Student: A loop proline, flanked by isoleucine and tyrosine, marks this site on methylated-DNA--[protein]-cysteine S-methyltransferase from Dialister.

The target sequence is: MKKSCVIQVPCGKLKITATGTHIIRCDWVDDIVVPPSTLLLKKAVYQINEYFNRERKIFELPLEMKGSAFEESVWNIIASIPYGKTVSYSEIARKIGNSNAVRAVGNACGHNPISIIVPCHRVTAKNNNGGYTGGIHLKYALWDVEQIKGKGR

The starting minibinder is: SLEERVEEAFRRAKGNPVALQMIVEEEGLMDDPEAEREAARIMVRLLRERMGDYAEEYVEQLMEAYRRRKRERAAR

Predicted structure:
Amino acid sequence: MKKSCVIQVPCGKLKITATGTHIIRCDWVDDIVVPPSTLLLKKAVYQINEYFNRERKIFELPLEMKGSAFEESVWNIIASIPYGKTVSYSEIARKIGNSNAVRAVGNACGHNPISIIVPCHRVTAKNNNGGYTGGIHLKYALWDVEQIKGKGR
Amino acid sequence: SLEERVEEAFRRAKGNPVALQMIVEEEGLMDDPEAEREAARIMVRLLRERMGDYAEEYVEQLMEAYRRRKRERAAR
């Protein structure tokens, strides 16, 4: 039994999807606002609002991410990047034991099911700021919340 | 021992740092200041394999969140 809401945040709209027990998606959308209908969704909205107010650095929500074993290993490393810090695609590839998998790591980052809460916006390329699903302006908005500078900013 | 219990929580959390913190807190493994400090040191050690040099910073952020929740409960 899945439920969703759509909320406005400073840089766009987020659709948050949960089961009765776990958050499973957070997507950038252009949908009509729909209020949270479950306690878990209300908790997620509350924490996301705190994040954008710079009052929260750690999301304390039950997450369930489904993907390939490779994707899940990448997302687990991404989940471990502290607020305000960045890690390159090549560093992640090295940590998963395959320094040649940089492009595949980038693809896994783009397939992140739970935006913001699993912080793929904290991942960069070695020599540039990297990309972001939904557009680079969203990545920079999240960087502004966390006071991450990046190149050319 | 505290170390054994935090290590078991780490296995139950499957290495997830937020889940680890929640299990450690739920089982009362940080109920006094010395237990809190020792649990934090053990969590840094366990998370270093996954997080490397960021383990200390991440645990610091987790403990800040924990202390915030403690203050909020005490204010009720």

Tutor: The structures are models, and every effect on binding is a computed estimate that no experiment has checked.

Student: In the binder's fourth helix, Tyr54 and Gln61 meet that proline, target Pro82, and hydrogen-bond to nearby backbone. Ala65 grazes target Glu60, and Arg68 pairs with target Glu50. What about Tyr54Phe, Gln61Ser, Ala65Arg and Arg68Glu together?

Tutor: Predicted affinity falls, with no reliable pose. Lost hydrogen bonds and a reversed charge are plausible causes, but they cannot be separated.

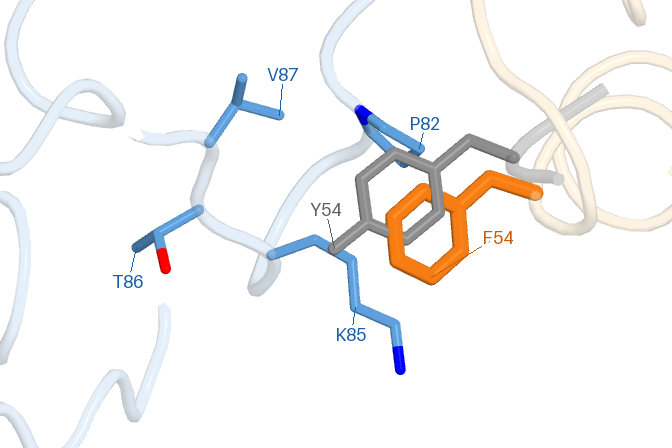
Tyr54Phe beside target Pro82, Lys85, Thr86 and Val87, with the old side chain gray, the new one orange and target residues blue. The close-ups each come from a single predicted structure, whose polar contacts are dashed; a bond that most other predictions lack is treated as absent in the text.

Student: Binder Glu64 only brushes target Lys57. How does Glu64Tyr fare?

Tutor: It is computed to be unfavorable, and its placement is uncertain. Losing a negative charge near lysine may matter, though so faint a contact explains little.

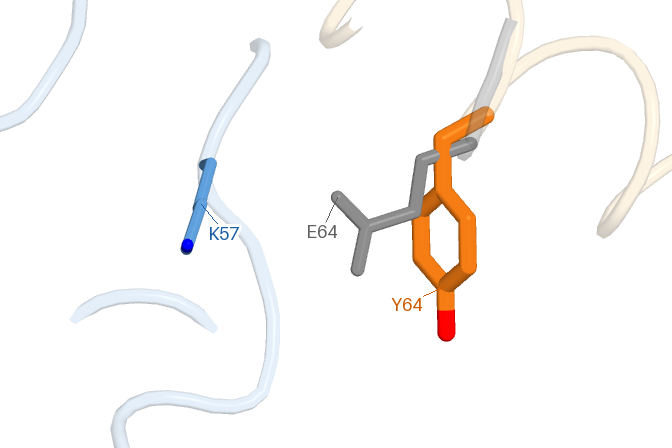
Glu64Tyr near target Lys57.

Student: Tyr54 rests against target Pro82, Lys85 and Val87 and bonds to the Thr86 backbone, while Ala65 is peripheral. And Tyr54Val with Ala65Ile?

Tutor: Predicted binding is weaker, without a dependable pose. Valine lacks tyrosine's reach and hydroxyl, and both new residues suit helices poorly.

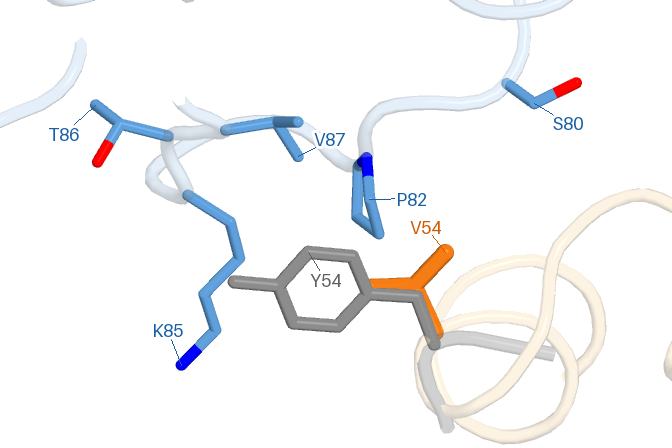
Tyr54Val, overlaid on the earlier pose, near target Pro82, Lys85, Thr86 and Val87.

Student: Binder Leu62 leans on target Ile58. What does Leu62Met do?

Tutor: Predicted affinity falls, and no arrangement is convincing. Both side chains are hydrophobic, so leucine's branched, less flexible shape may simply fit better.

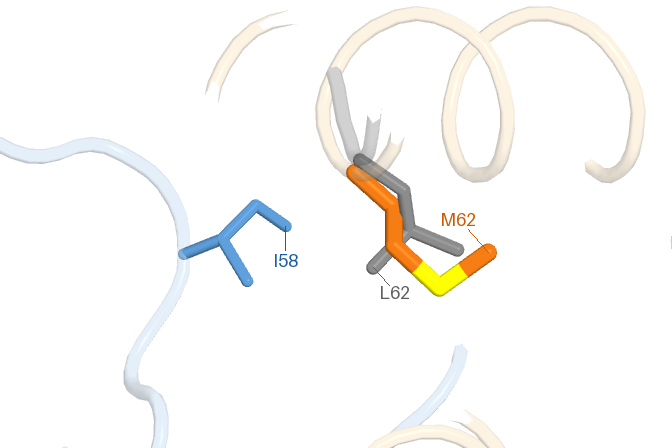
Leu62Met beside target Ile58.

Student: Gln61 lies against target Ile58, Pro82 and Tyr83, hydrogen-bonding to the Tyr83 backbone. What happens with Gln61Tyr?

Tutor: Binding is predicted to be weaker, with the pose unresolved. A bulky ring probably cannot reproduce the slender amide's bond.

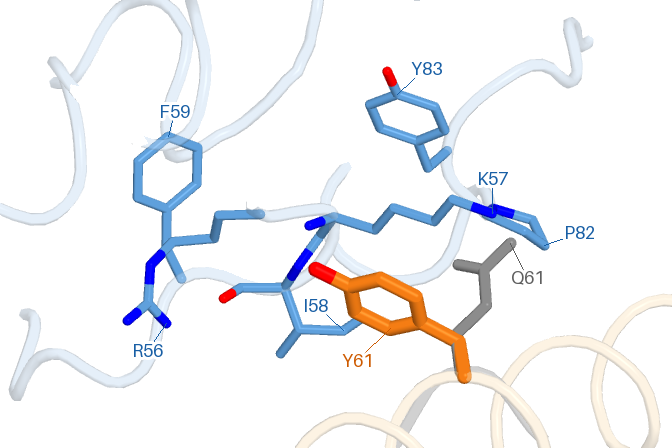
Gln61Tyr, overlaid on the earlier pose, near target Ile58, Pro82 and Tyr83.

Student: Binder Val18 touches target Glu60. Suppose Val18Tyr joins Tyr54Gln, Gln61Leu and Leu62Met, along the Pro82 and Ile58 surface?

Tutor: The combination is computed to be unfavorable and settles nowhere reliably. Leucine cannot make Gln61's side-chain hydrogen bond, but Leu62Met already lowers predicted affinity alone, so the cause is unclear.

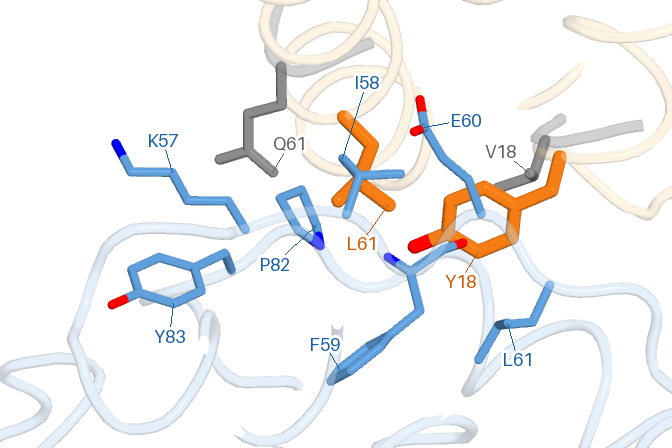
Val18Tyr and Gln61Leu, overlaid on the earlier pose, near target Ile58, Glu60 and Tyr83.

Student: Met22, in the binder's second helix, has no consistent target contact. What about Met22Gln?

Tutor: Predicted affinity rises, making this the current lead. Glutamine just brushes target Glu60 and Leu61. A polar group may suit this edge, although such light contacts hardly explain the gain.

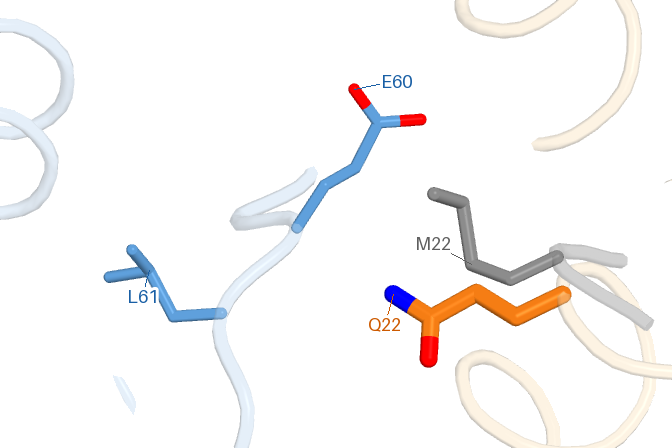
Met22Gln near target Glu60 and Leu61.

Student: Binder Tyr58 nestles among target Ile58, Ser80, Ile81 and Pro82 and bonds to the Ala79 backbone. Gln61 bonds to target Tyr83. How do Tyr58Ile and Gln61Trp fare?

Tutor: Predicted binding is much weaker, with no trustworthy pose. Isoleucine has no side-chain donor for that backbone, and tryptophan may crowd the loop.

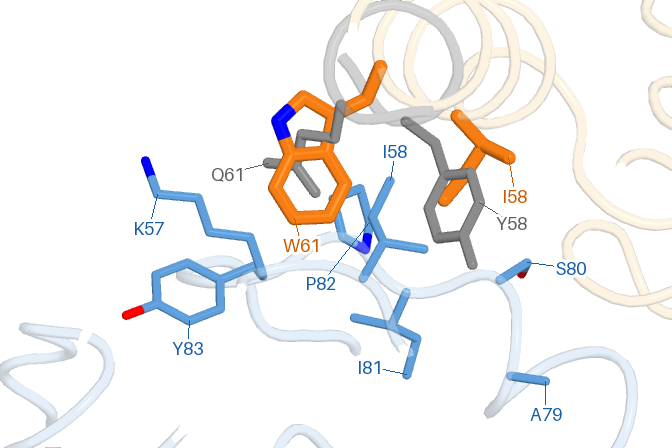
Tyr58Ile and Gln61Trp near target Ile58, Ala79, Pro82 and Tyr83.

Student: Binder Tyr66 grazes target Glu60. Arg68 forms a salt bridge with target Glu50 and bonds to the Glu55 backbone. And Tyr66Thr with Arg68Phe?

Tutor: Predicted affinity falls sharply, leaving the placement uncertain. Phenylalanine can make neither of arginine's polar interactions, though threonine may contribute too.

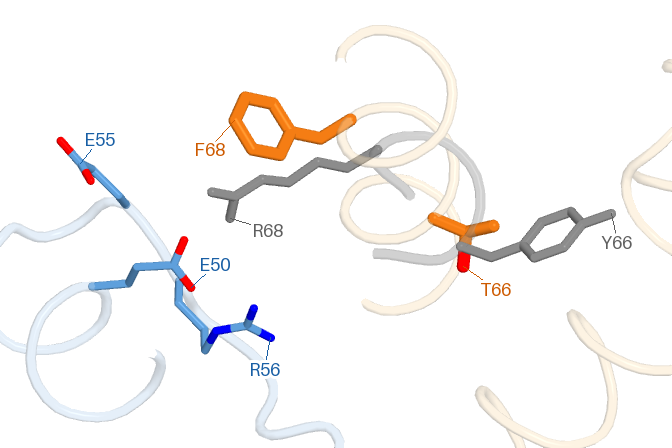
Arg68Phe and Tyr66Thr, with target Glu50, Glu55 and Arg56.

Student: What about Tyr58Lys alone, replacing the ring beside target Ala79 and Pro82?

Tutor: Here it is computed to be highly unfavorable, and no clear pose emerges. Lysine can donate hydrogen bonds, but in this sequence it may not compensate for the ring's packing.

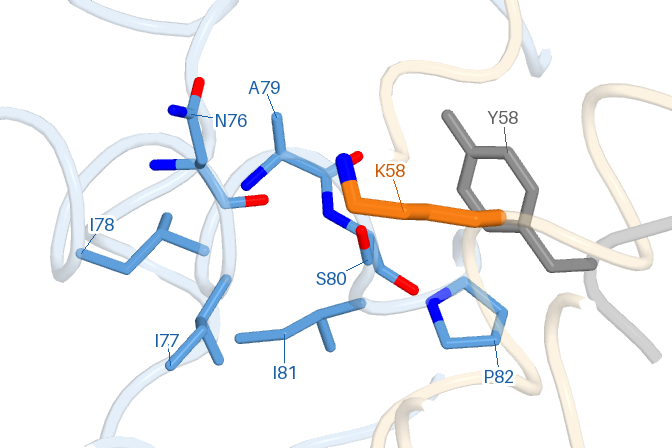
Tyr58Lys, overlaid on the earlier pose, near target Ala79, Ser80, Ile81 and Pro82.

Student: Besides pairing with target Glu50, Arg68 sits near the similarly charged target Arg56. What does Arg68Gln do?

Tutor: Predicted binding is weaker, and the pose is doubtful. The salt bridge seems worth more than relief from that repulsion.

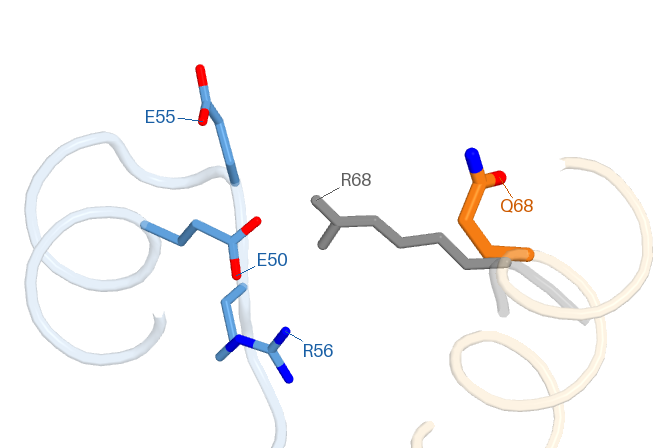
Arg68Gln near target Glu50, Glu55 and Arg56.

Student: Binder Glu25 has no regular partner, and Met51, in the third helix, touches target Ser80. How about Glu25Asp with Met51Val?

Tutor: The pair is computed to be favorable and enters the current lead. Val51 still meets Ser80, and Asp25 remains unengaged. Binder Glu57 gains a salt bridge with target Lys85 and Val18 reaches target Ile58, while some packing on target Ile81, Pro82 and Val87 disappears. The binder may be settling differently, through either replacement.

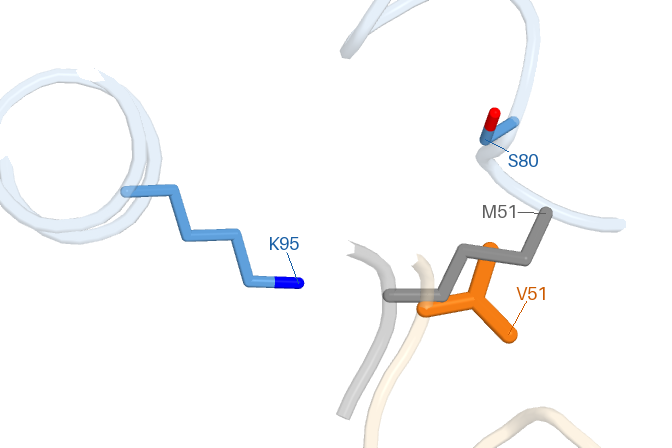
Met51Val near target Ser80 and Lys95.

Student: Pro17, in the binder's second helix, rests on target Ser80. What happens with Pro17Tyr?

Tutor: Predicted affinity falls steeply. Tyrosine reaches target Ile58, which Val18 no longer touches. The fourth helix regains packing on target Pro82 and Val87, yet compact proline apparently fits better.

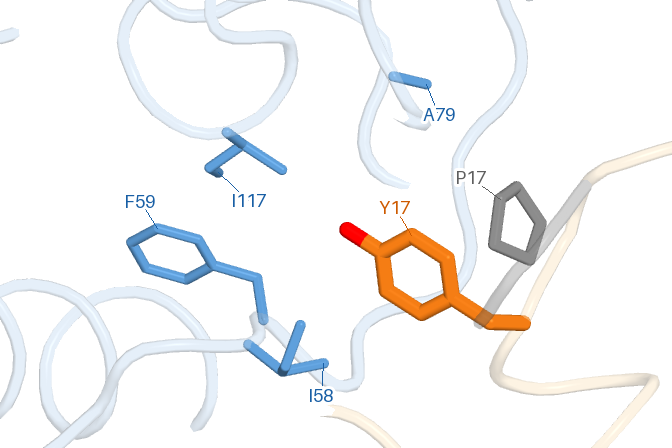
Pro17Tyr, with the old binder overlaid on the new pose, near target Ile58, Phe59, Ala79 and Ile117.

Student: Arg68 still engages target Glu50 and Glu55. And Arg68Glu by itself?

Tutor: Predicted binding is weaker. Glutamate finds no stable partner, probably repelled by that acidic patch. Elsewhere, binder Arg50 meets target Asn76 and Tyr54 regains target Val87, while Val18 loses target Ile58.

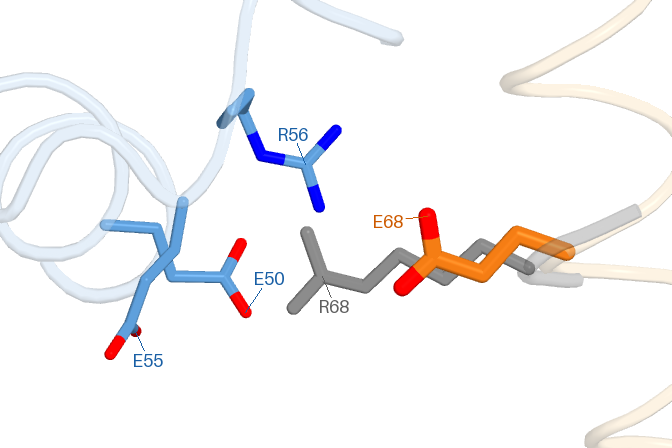
Arg68Glu near target Glu50, Glu55 and Arg56.

Student: Pro17, Gln22, Glu57 and Arg68 face target Ser80, Glu60, Lys85 and Glu50, respectively. What about Pro17Tyr, Gln22Asp, Glu57Lys and Arg68Asp?

Tutor: The variant is computed to be very unfavorable, with no credible pose. Each new charge would face a like charge, and Pro17Tyr already lowers predicted affinity alone.

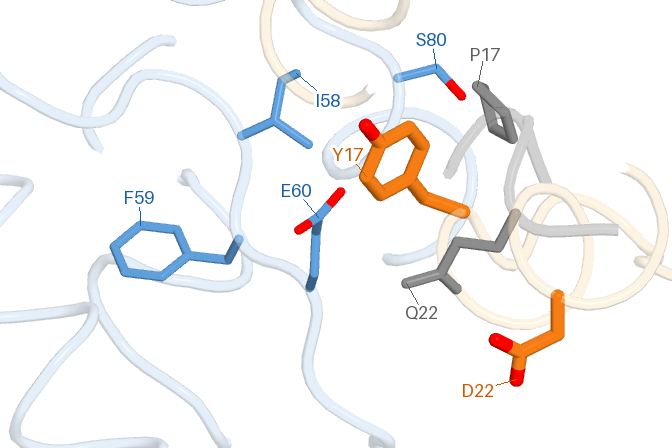
Pro17Tyr and Gln22Asp, overlaid on the earlier pose, near target Ile58, Glu60 and Ser80.

Student: Tyr54 and Tyr58 bond to target backbone, Glu57 pairs with target Lys85, and Leu62 touches target Ile58. Suppose we combine Tyr54Val, Glu57Lys, Tyr58Glu and Leu62Lys?

Tutor: Predicted affinity falls a long way, and the binder cannot be placed reliably. Lost hydrogen bonds, a broken salt bridge and charge against a hydrophobic surface could all contribute.

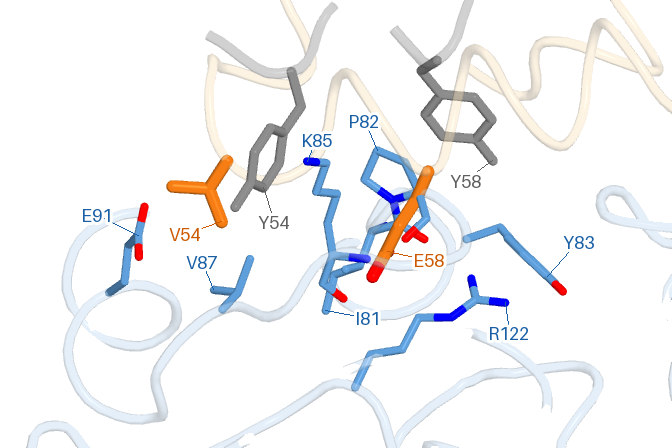
Tyr58Glu and Tyr54Val, overlaid on the earlier pose, near target Pro82, Lys85, Val87 and Arg122.

Student: Arg45, in the binder's third helix, has no lasting target contact. Tyr58 still meets target Ile58, Ala79, Ser80 and Pro82. How does Arg45Glu with Tyr58Lys fare?

Tutor: Predicted binding is much stronger, and this becomes the current lead. Lys58 keeps the Ala79 backbone bond and lies against Ser80 and Pro82, despite nearby target Arg122. Pro17, Tyr54 and Glu57 gain packing on target Ala79, Val87 and Pro82, respectively.

Glu45 stays out of contact but may offset the added positive charge. The sequence now also carries Glu25Asp and Met51Val, so the reversal from Tyr58Lys alone cannot be assigned to Arg45Glu.

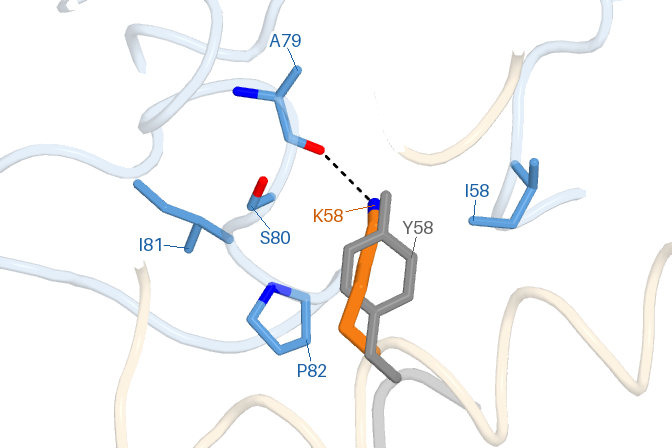
Tyr58Lys near target Ile58, Ala79, Ser80, Ile81 and Pro82.

Student: Binder Gly15, in a loop, grazes target Asn76. In the third helix, Ile42 has no regular contact, Glu49 brushes target Lys95, and Arg50 lies on target Ile77 and Ser80. What about Gly15Arg, Ile42Ala, Glu49Pro and Arg50Leu?

Tutor: Predicted affinity rises, and all join the current lead. Leu50 retains arginine's partners, Arg15 and Pro49 keep only faint contacts, and Ala42 stays unengaged. Leucine plausibly suits hydrophobic Ile77, but its contribution is not isolated.

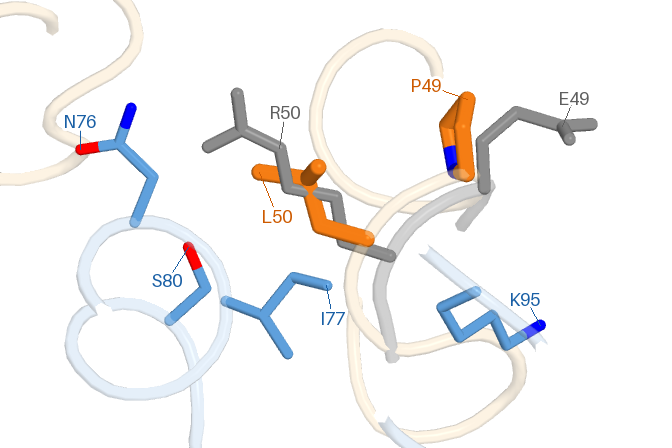
Arg50Leu and Glu49Pro near target Asn76, Ile77, Ser80 and Lys95.

Student: Which design comes out best overall?

Tutor: That last variant, with a confidently modelled interface and much stronger predicted binding than the start. It carries Gly15Arg, Met22Gln, Glu25Asp, Ile42Ala, Arg45Glu, Glu49Pro, Arg50Leu, Met51Val and Tyr58Lys.

Its sequence is: SLEERVEEAFRRAKRNPVALQQIVDEEGLMDDPEAEREAARAMVELLRPLVGDYAEEKVEQLMEAYRRRKRERAAR

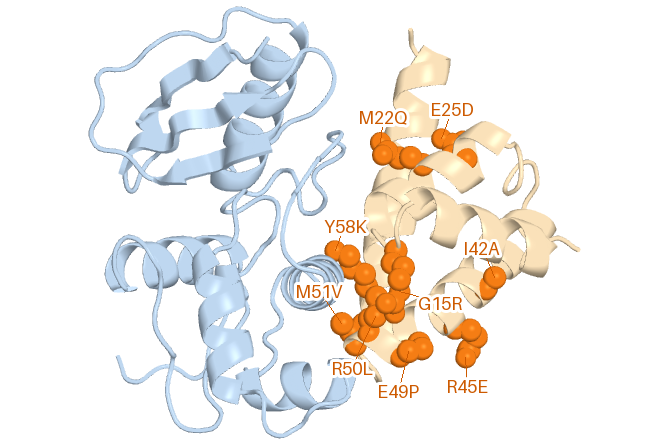
The final complex, with the target pale blue, the binder pale orange and side chains that differ from the start as orange spheres.

Student: So what does this target want from a binder?

Tutor: The predictions favor a helix that packs around target Pro82 while hydrogen-bonding to the surrounding backbone. Binder Tyr54 reaches Thr86, Gln61 reaches Tyr83, and position 58 reaches Ala79, using tyrosine or, in the right sequence, lysine.

They also favor nonpolar side chains of modest size: binder Val18, Leu62 and Ala65 on target Ile58, and Pro17, Leu50 and Val51 around target Ser80. Complementary charges complete the interface, with binder Glu57, Arg68 and Arg69 facing target Lys85, Glu50 and Glu60, respectively.

The models discourage bulky rings at binder positions 17 and 61, tyrosine at 64, methionine at 62, and losing the positive charge at 68. Support for keeping Tyr54 and Glu57 is less direct, since they change only in combinations.